# A nanobody against a ketosteroid isomerase-like protein

The binder covers a pocket and its rim on a ketosteroid isomerase-like protein from Bacteroidota. Helices and strands line the pocket with mostly aromatic and aliphatic side chains, while the rim carries several aspartates and an arginine. The binder is a 121-residue nanobody that reaches in with its CDR3 loop.

Target sequence: MSNREILEKANEAFSRGDYEGFLTYCTEDTKWTYVGDRILDGKDKVREYLANAYDESTFQINRYVESGDDLVAIGSIQLKDDRGKIVNYAFCDVWKFRDGKMAELNAFVIKN

Starting nanobody: EVQLVESGGRLVRTGGSLRLSCAASGFLFSRYAMGWFRQAPGKEREVVAAINNSGSSTWHADFVKGRFTISRDNAKNTVYLQMNSLKPEDTAVYYCAAFRRIGPHLVYEYWGQGTQVTVSS

This is the structural model for those sequences.
Amino acid sequence: MSNREILEKANEAFSRGDYEGFLTYCTEDTKWTYVGDRILDGKDKVREYLANAYDESTFQINRYVESGDDLVAIGSIQLKDDRGKIVNYAFCDVWKFRDGKMAELNAFVIKN
Amino acid sequence: EVQLVESGGRLVRTGGSLRLSCAASGFLFSRYAMGWFRQAPGKEREVVAAINNSGSSTWHADFVKGRFTISRDNAKNTVYLQMNSLKPEDTAVYYCAAFRRIGPHLVYEYWGQGTQVTVSS
Repeated sequence: MSNREILEKANEAFSRGDYEGFLTYCTEDTKWTYVGDRILDGKDKVREYLANAYDESTFQINRYVESGDDLVAIGSIQLKDDRGKIVNYAFCDVWKFRDGKMAELNAFVIKN
Repeated sequence: EVQLVESGGRLVRTGGSLRLSCAASGFLFSRYAMGWFRQAPGKEREVVAAINNSGSSTWHADFVKGRFTISRDNAKNTVYLQMNSLKPEDTAVYYCAAFRRIGPHLVYEYWGQGTQVTVSS
């Protein structure tokens, strides 16, 4: 299974609220860095992050760049604010895989 | 209209304590995670602490661990930052922000205008 296919399956689990299913695709020491913000170090910290109420908003991946163990997913988020106005964001997620599992994330999100 | 209004910033002495408040209106506060950021003159804005929507999980930056505590009261639509053992390097404008989690992404949707904290030696 390619790293892209692994990420797609993890995101499918995520989209249906199956967060433990998502975590099966992560290494035990998975490390998520929100650049300029915080680090979630380890699967337990990621689990805590995922346990919160999930927004109904969705995101879409428009493009992948893959090289070796690295997979970059580039896409967009449309959020409806509490006034009903659509606000657009762009993202770039840099994933590093180890042994067919998601070992690192560096996430970048910018408001359009 | 969405508003985040910080209050409680003032001049305090080194070693002192201060509690910041951020009052939220115009959105469904209990659906949002909240964070505190700070920015000193000439420096990059940095995250200080964050708290999930229910208040059950918190995160604190290493430079404030053991000294600052984030909390929230969803009945009052307010997020707090308790600041103990203050140091001159804590001098900054403190901002609250509301964010949501979209898949693996943190999206900061609303920001307050800030409250000034000054710590004298």

All structures and binding effects here are computed predictions, not measurements. Numbering runs sequentially along each chain, without an antibody scheme. Each mutant is made from, and compared with, the best design so far.

## The pocket and its rim

The first mutant combines N53R, P104I and E109L, and is predicted to help binding greatly. Binder Arg53 forms a salt bridge with target Asp55, where asparagine only grazed target Ala53. At binder position 104, proline lay against target Trp32 and Phe59; isoleucine meets Phe14, Trp32 and Trp95 and adds a backbone hydrogen bond to target Tyr49. Binder Leu109, like the glutamate before it, makes only glancing contact. Better pocket filling and charge pairing are both plausible causes, and all three mutations carry forward.

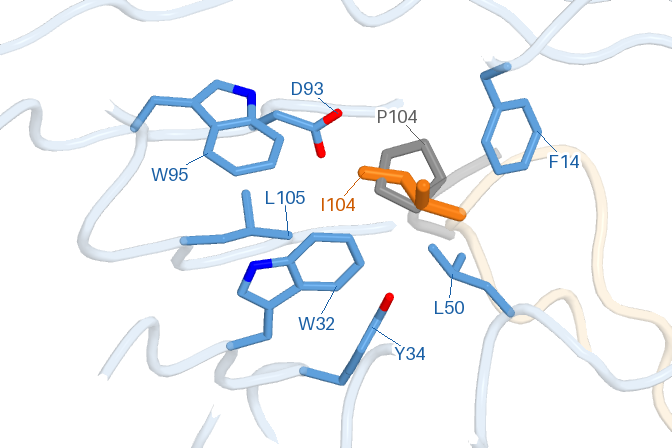
P104I among target Phe14, Trp32, Tyr34 and Trp95, with the old side chain gray, the new one orange and target residues blue. Dashes in these pictures mark polar contacts in a single prediction; the discussion ignores those that don't recur across predictions.

Binding is modelled for F99Y, which helps. The binder's phenylalanine hardly reached target Arg38, whereas tyrosine hydrogen-bonds to it. The added hydroxyl seems to give this charged rim residue a polar partner without sacrificing the ring. Tyr99 is kept.

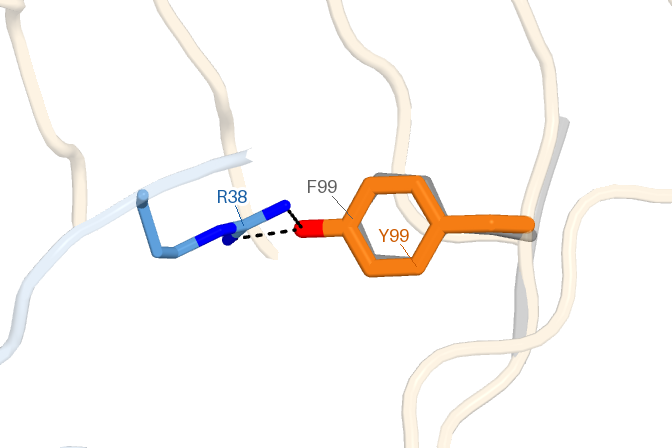
F99Y beside target Arg38.

Together, W59E, R100G and I104N are expected to leave the binder holding the target far less tightly. Binder Glu59 trades packing on target Arg38 for a salt bridge to Lys45, but sits near the target's like-charged Glu48. Gly100 loses the salt bridge to target Asp55. Asn104 hydrogen-bonds to target Asp93, yet places a polar amide among aromatic rings. Any of these could be costly, and none is kept.

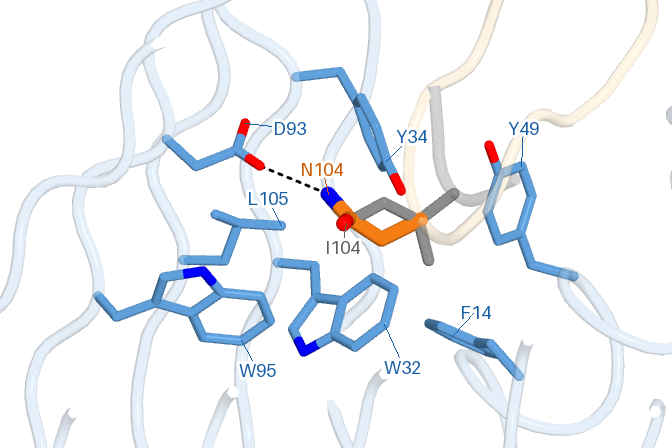
I104N among target Phe14, Trp32 and Asp93.

The V107I mutant is predicted to bind less avidly than the best design so far. Isoleucine retains valine's contact with target Tyr89 and adds one with Leu79, so the contacts do not explain the loss. The binder keeps Val107.

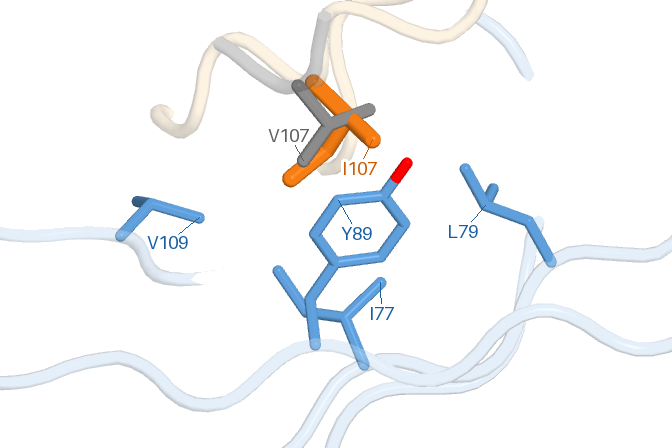
V107I near target Ile77, Leu79 and Tyr89.

For R53P, I102V and L106I together, the computed verdict is affinity-neutral. Binder Arg53 only skims the target in the current model, so proline may have little to lose. Val102 holds target Ser57 and Ile77 but releases Asp55 and Leu79, while Ile106 retains leucine's target partners, Tyr34, Arg38 and Tyr49. These modest aliphatic swaps appear tolerated, but the mutant is not adopted.

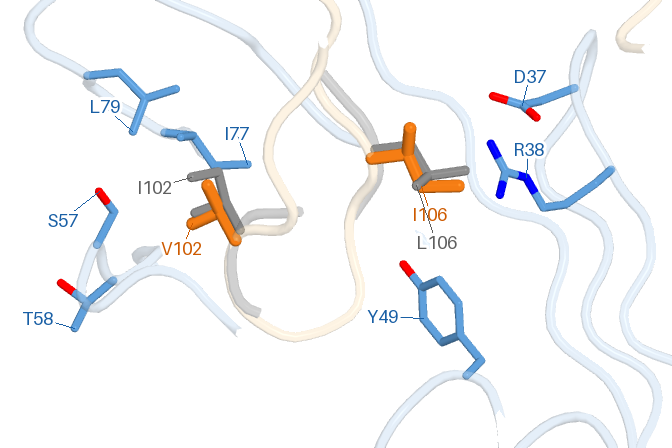
I102V and L106I with target Arg38, Tyr49, Ser57 and Ile77.

If you make F27L, N52T and I104V in this binder, predicted binding drops sharply. Leu27 still rests on target Asp82, but Thr52 replaces a hydrogen bond to the target's own Asn52 with simple packing. Val104 adds contacts with target Phe22 and Leu105 yet loses the backbone bond to Tyr49. Binder Arg100 and Arg101 also lose bonds to the target backbone, so lost hydrogen bonding may outweigh the new packing. The mutant is dropped.

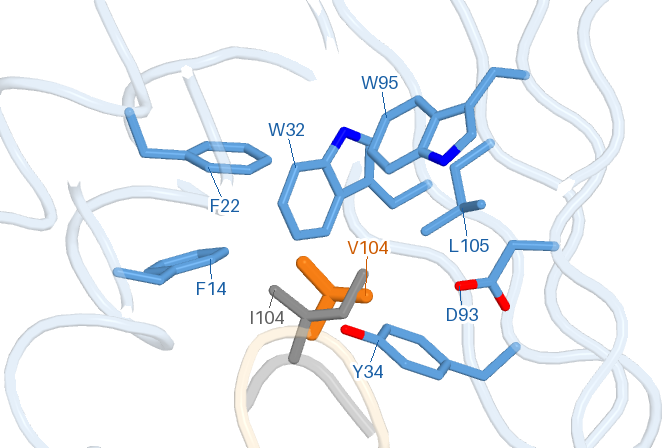
I104V among target Phe14, Phe22, Trp32 and Trp95.

## The acidic loops

Consider L28D with L109K. The pair is predicted to hurt binding badly. Binder Leu28 brushed target Asp82, whereas Asp28 has no stable contact, and neighboring Phe27 also comes away from Asp82. Lys109 lies against target Leu79 and Asp81, as leucine did. Repulsion between the aspartates is one possible cause, though neither mutation is tested alone. Neither is kept.

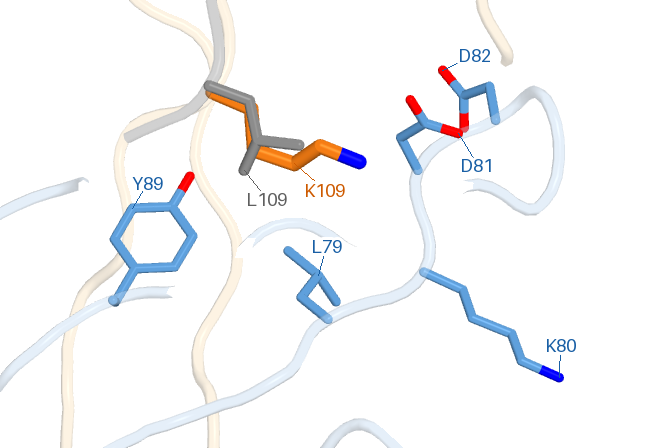
L109K beside target Leu79, Asp81 and Asp82.

Binding is computed for R53K, which neither helps nor hurts. Lysine makes a salt bridge with target Asp55, which arginine only approaches in this model. An exposed ion pair may gain little because water competes for both charges. The binder retains Arg53.

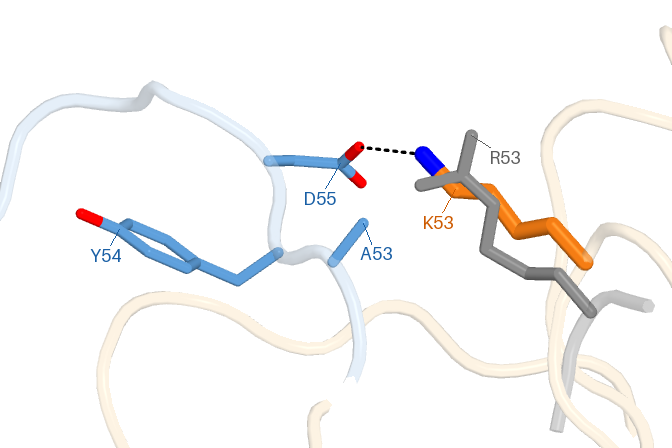
R53K near target Ala53, Tyr54 and Asp55.

## The aromatic pocket lining

A33G with I104L is expected to leave the binder gripping the target more tightly. Binder position 33 has no lasting target contact before or after. Leu104 exchanges target Trp95 for Phe22, keeping Phe14, Trp32 and the backbone bonds to Tyr34 and Tyr49. Binder Ser57 gains a hydrogen bond to target Asn52, and binder Gly103 pairs backbones with target Asp55. Leucine may fit the pocket better, or glycine may let the loops settle. Both mutations carry forward.

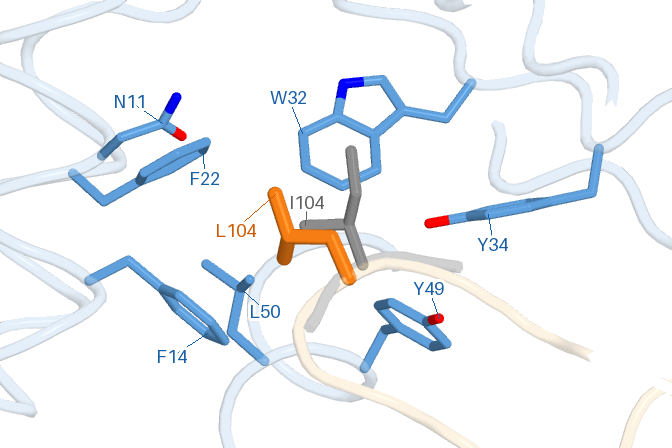
I104L among target Phe14, Phe22, Trp32 and Tyr49.

## The strands flanking the pocket

The Y108F mutant is predicted to bind far less avidly than the best design so far. The ring still lies on target Asp37, but the hydrogen bond to it disappears, as does a backbone bond to target Tyr89. Binder Tyr99 also lets go of target Arg38. Since only a hydroxyl is removed, that group probably helps organize this side of the interface. Tyr108 stays.

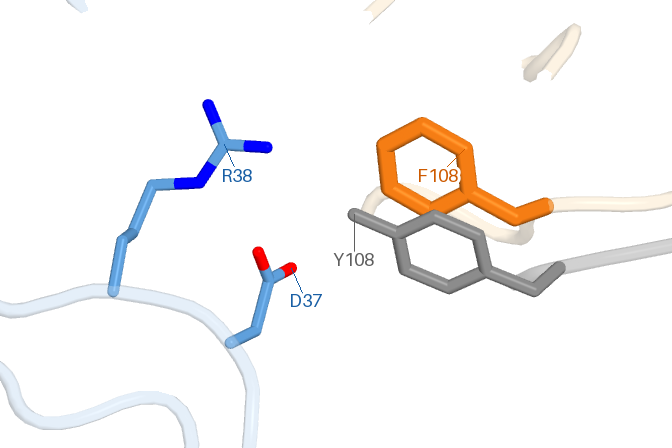
Y108F beside target Asp37 and Arg38.

For G26P, L106E and Y108G together, the prediction is strongly affinity-reducing. Binder position 26 remains marginal. Glu106 forms a salt bridge with target Arg38, but loses leucine's packing on Tyr34 and brings negative charge near target Asp37. Gly108 gives up both packing and hydrogen bonding with Asp37, and the whole binder shifts. Disruption around this aspartate is a likely cause, and the mutant is discarded.

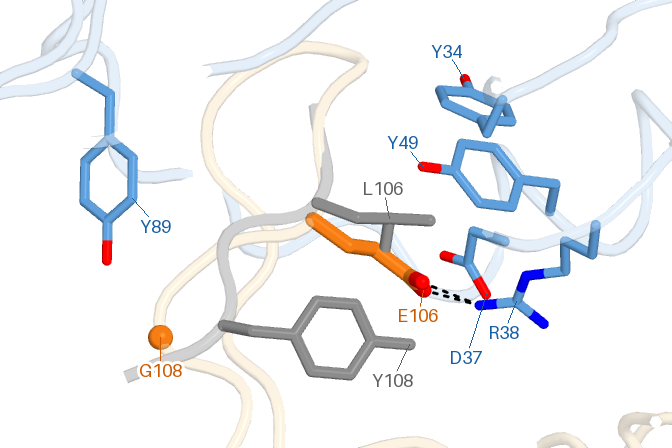
L106E and Y108G with target Tyr34, Asp37, Arg38 and Tyr49.

If you make L109E, restoring the starting residue, modelled binding stays about level. Glutamate rests on target Leu79, where leucine rested on Asp81. This suggests that the first mutant owed its gain mainly to its other mutations, although the surrounding design has since changed. Leu109 remains in the binder.

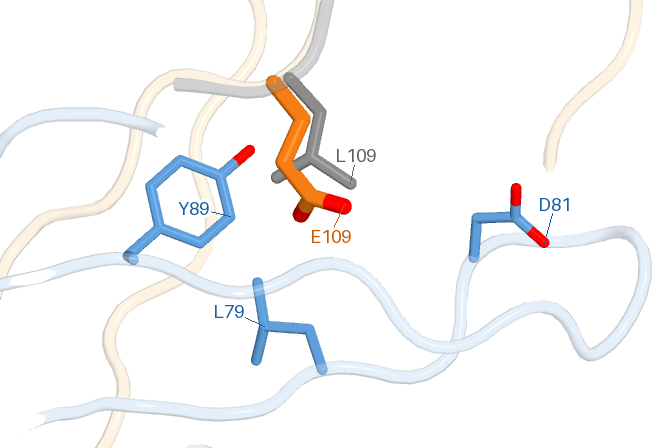
L109E near target Leu79, Asp81 and Tyr89.

## The pocket entrance

Take Y32H, I102F and L106W together. They are predicted to hurt binding severely. Binder His32 keeps a hydrogen bond to target Asp82 but loses tyrosine's packing there. Phe102 and Trp106 retain their predecessors' partners and add target Ser57 and Asp37, respectively. However, binder Gly103 and Tyr108 lose their backbone bonds to the target, hinting that the larger rings displace CDR3. None of the mutations is retained.

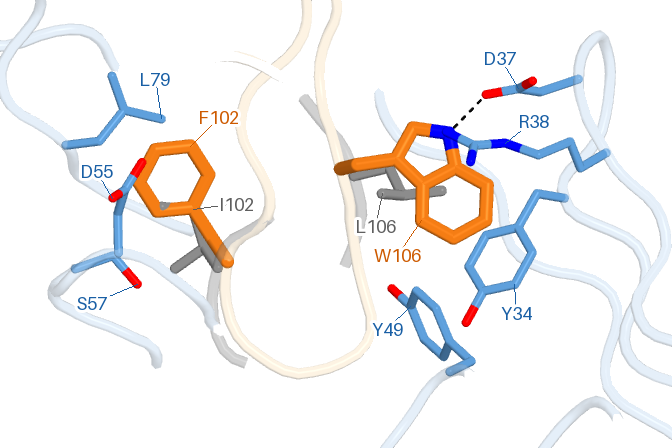
I102F and L106W with target Asp37, Arg38, Asp55 and Leu79.

Binding is modelled for R53K, Y99H and G103I, which together hurt it. Lys53 preserves the salt bridge that arginine now makes with target Asp55, and this swap was neutral alone, so suspicion falls on the others. His99 largely loses target Arg38. Ile103 contacts target Phe14, Tyr54 and Phe59 but forfeits glycine's backbone bond to Asp55, perhaps because a branched residue restricts the turn. The mutant is set aside.

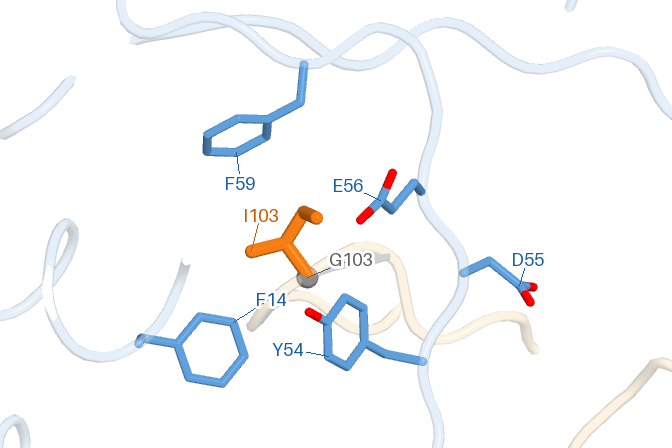
G103I among target Phe14, Tyr54, Asp55 and Phe59.

## The base of CDR3

Y110R is expected to leave the binder attached far less tightly. Binder Tyr110 hydrogen-bonds to both the side chain and backbone of target Asp82; arginine scarcely reaches it despite the complementary charge. Binder Tyr99 also loses target Arg38, suggesting that the tyrosine at 110 helps brace the loop. Arginine is not adopted.

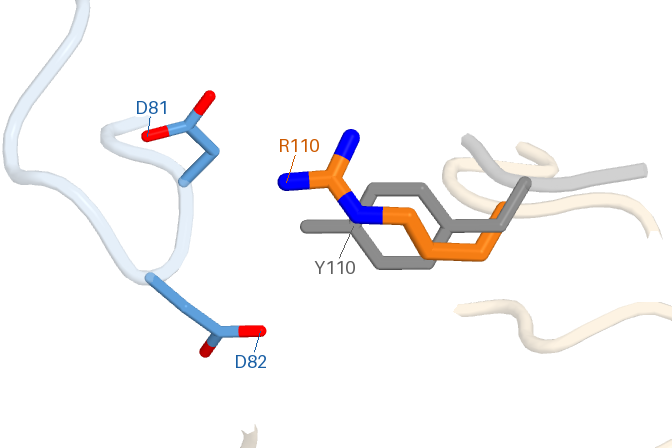
Y110R beside target Asp81 and Asp82.

The Y110K mutant is predicted to bind less avidly than the best design so far, though the loss is smaller than with arginine. The bonds to target Asp82 again disappear, as does binder Tyr99's hold on target Arg38. Positive charge apparently cannot replace well-placed hydrogen bonds here, and Tyr110 stays.

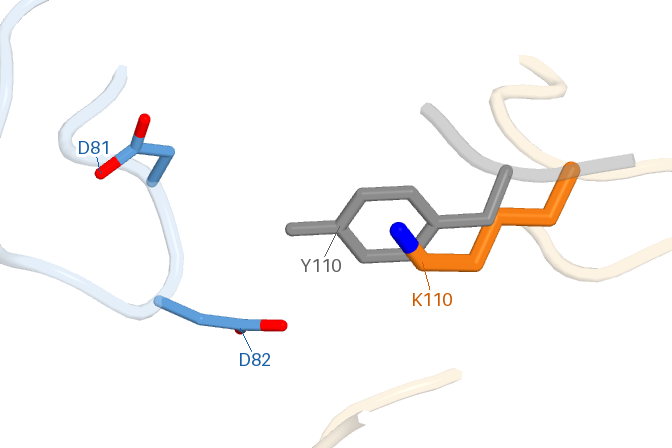
Y110K beside target Asp81 and Asp82.

For A50L, Y99R and L109I together, the computed verdict is strongly affinity-reducing. Binder Leu50 gains packing on target Arg38, while Ile109 loses it on target Asp81. Arg99 pairs with target Asp37 but sits close to the positive Arg38, formerly tyrosine's hydrogen-bond partner. Binder Ser57 and Trp59 lose hydrogen bonds too. Repulsion or crowding around target Arg38 could be responsible, and the mutant is not kept.

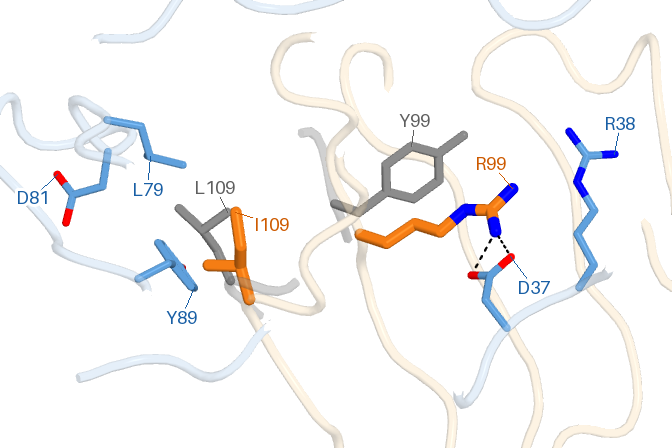
Y99R and L109I with target Asp37, Arg38, Asp81 and Tyr89.

## The whole interface

The best design overall carries A33G, N53R, F99Y, P104L and E109L. It is predicted to bind far better than the starting nanobody, with a confidently modelled interface.

Final sequence: EVQLVESGGRLVRTGGSLRLSCAASGFLFSRYGMGWFRQAPGKEREVVAAINRSGSSTWHADFVKGRFTISRDNAKNTVYLQMNSLKPEDTAVYYCAAYRRIGLHLVYLYWGQGTQVTVSS

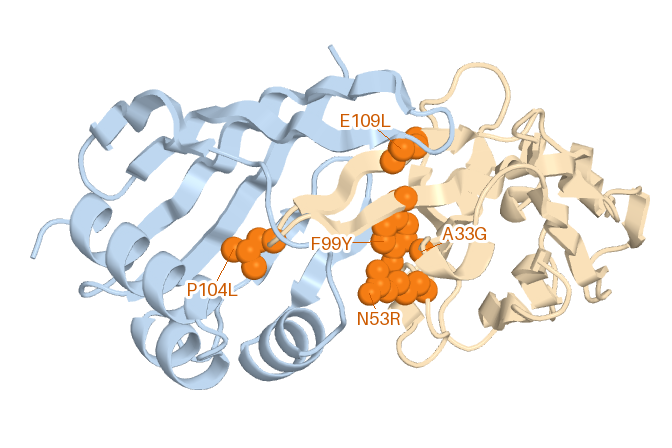
The final complex, with the target pale blue, the binder pale orange and side chains that differ from the start as orange spheres.

The predictions favor a CDR3 that puts an aliphatic side chain, here Leu104, against target Phe14, Phe22 and Trp32. Beside it, binder Gly103 pairs with the target backbone, and His105, which is never varied, hydrogen-bonds to target Asp93. Medium-sized aliphatic residues suit binder positions 102 and 106, and valine is preferred to isoleucine at 107.

At the rim, the models favor tyrosines at binder positions 99, 108 and 110, hydrogen-bonded to target Arg38, Asp37 and Asp82, respectively. Binder positions 53 and 109 are more forgiving. The clearest things to avoid are losing the hydroxyl at 108 and putting a basic residue at 110. Combined mutants also argue, less directly, against asparagine or valine at 104, bulky rings at 102 and 106, and charges beside the target's Asp37 and Arg38, where attracting one risks repelling the other.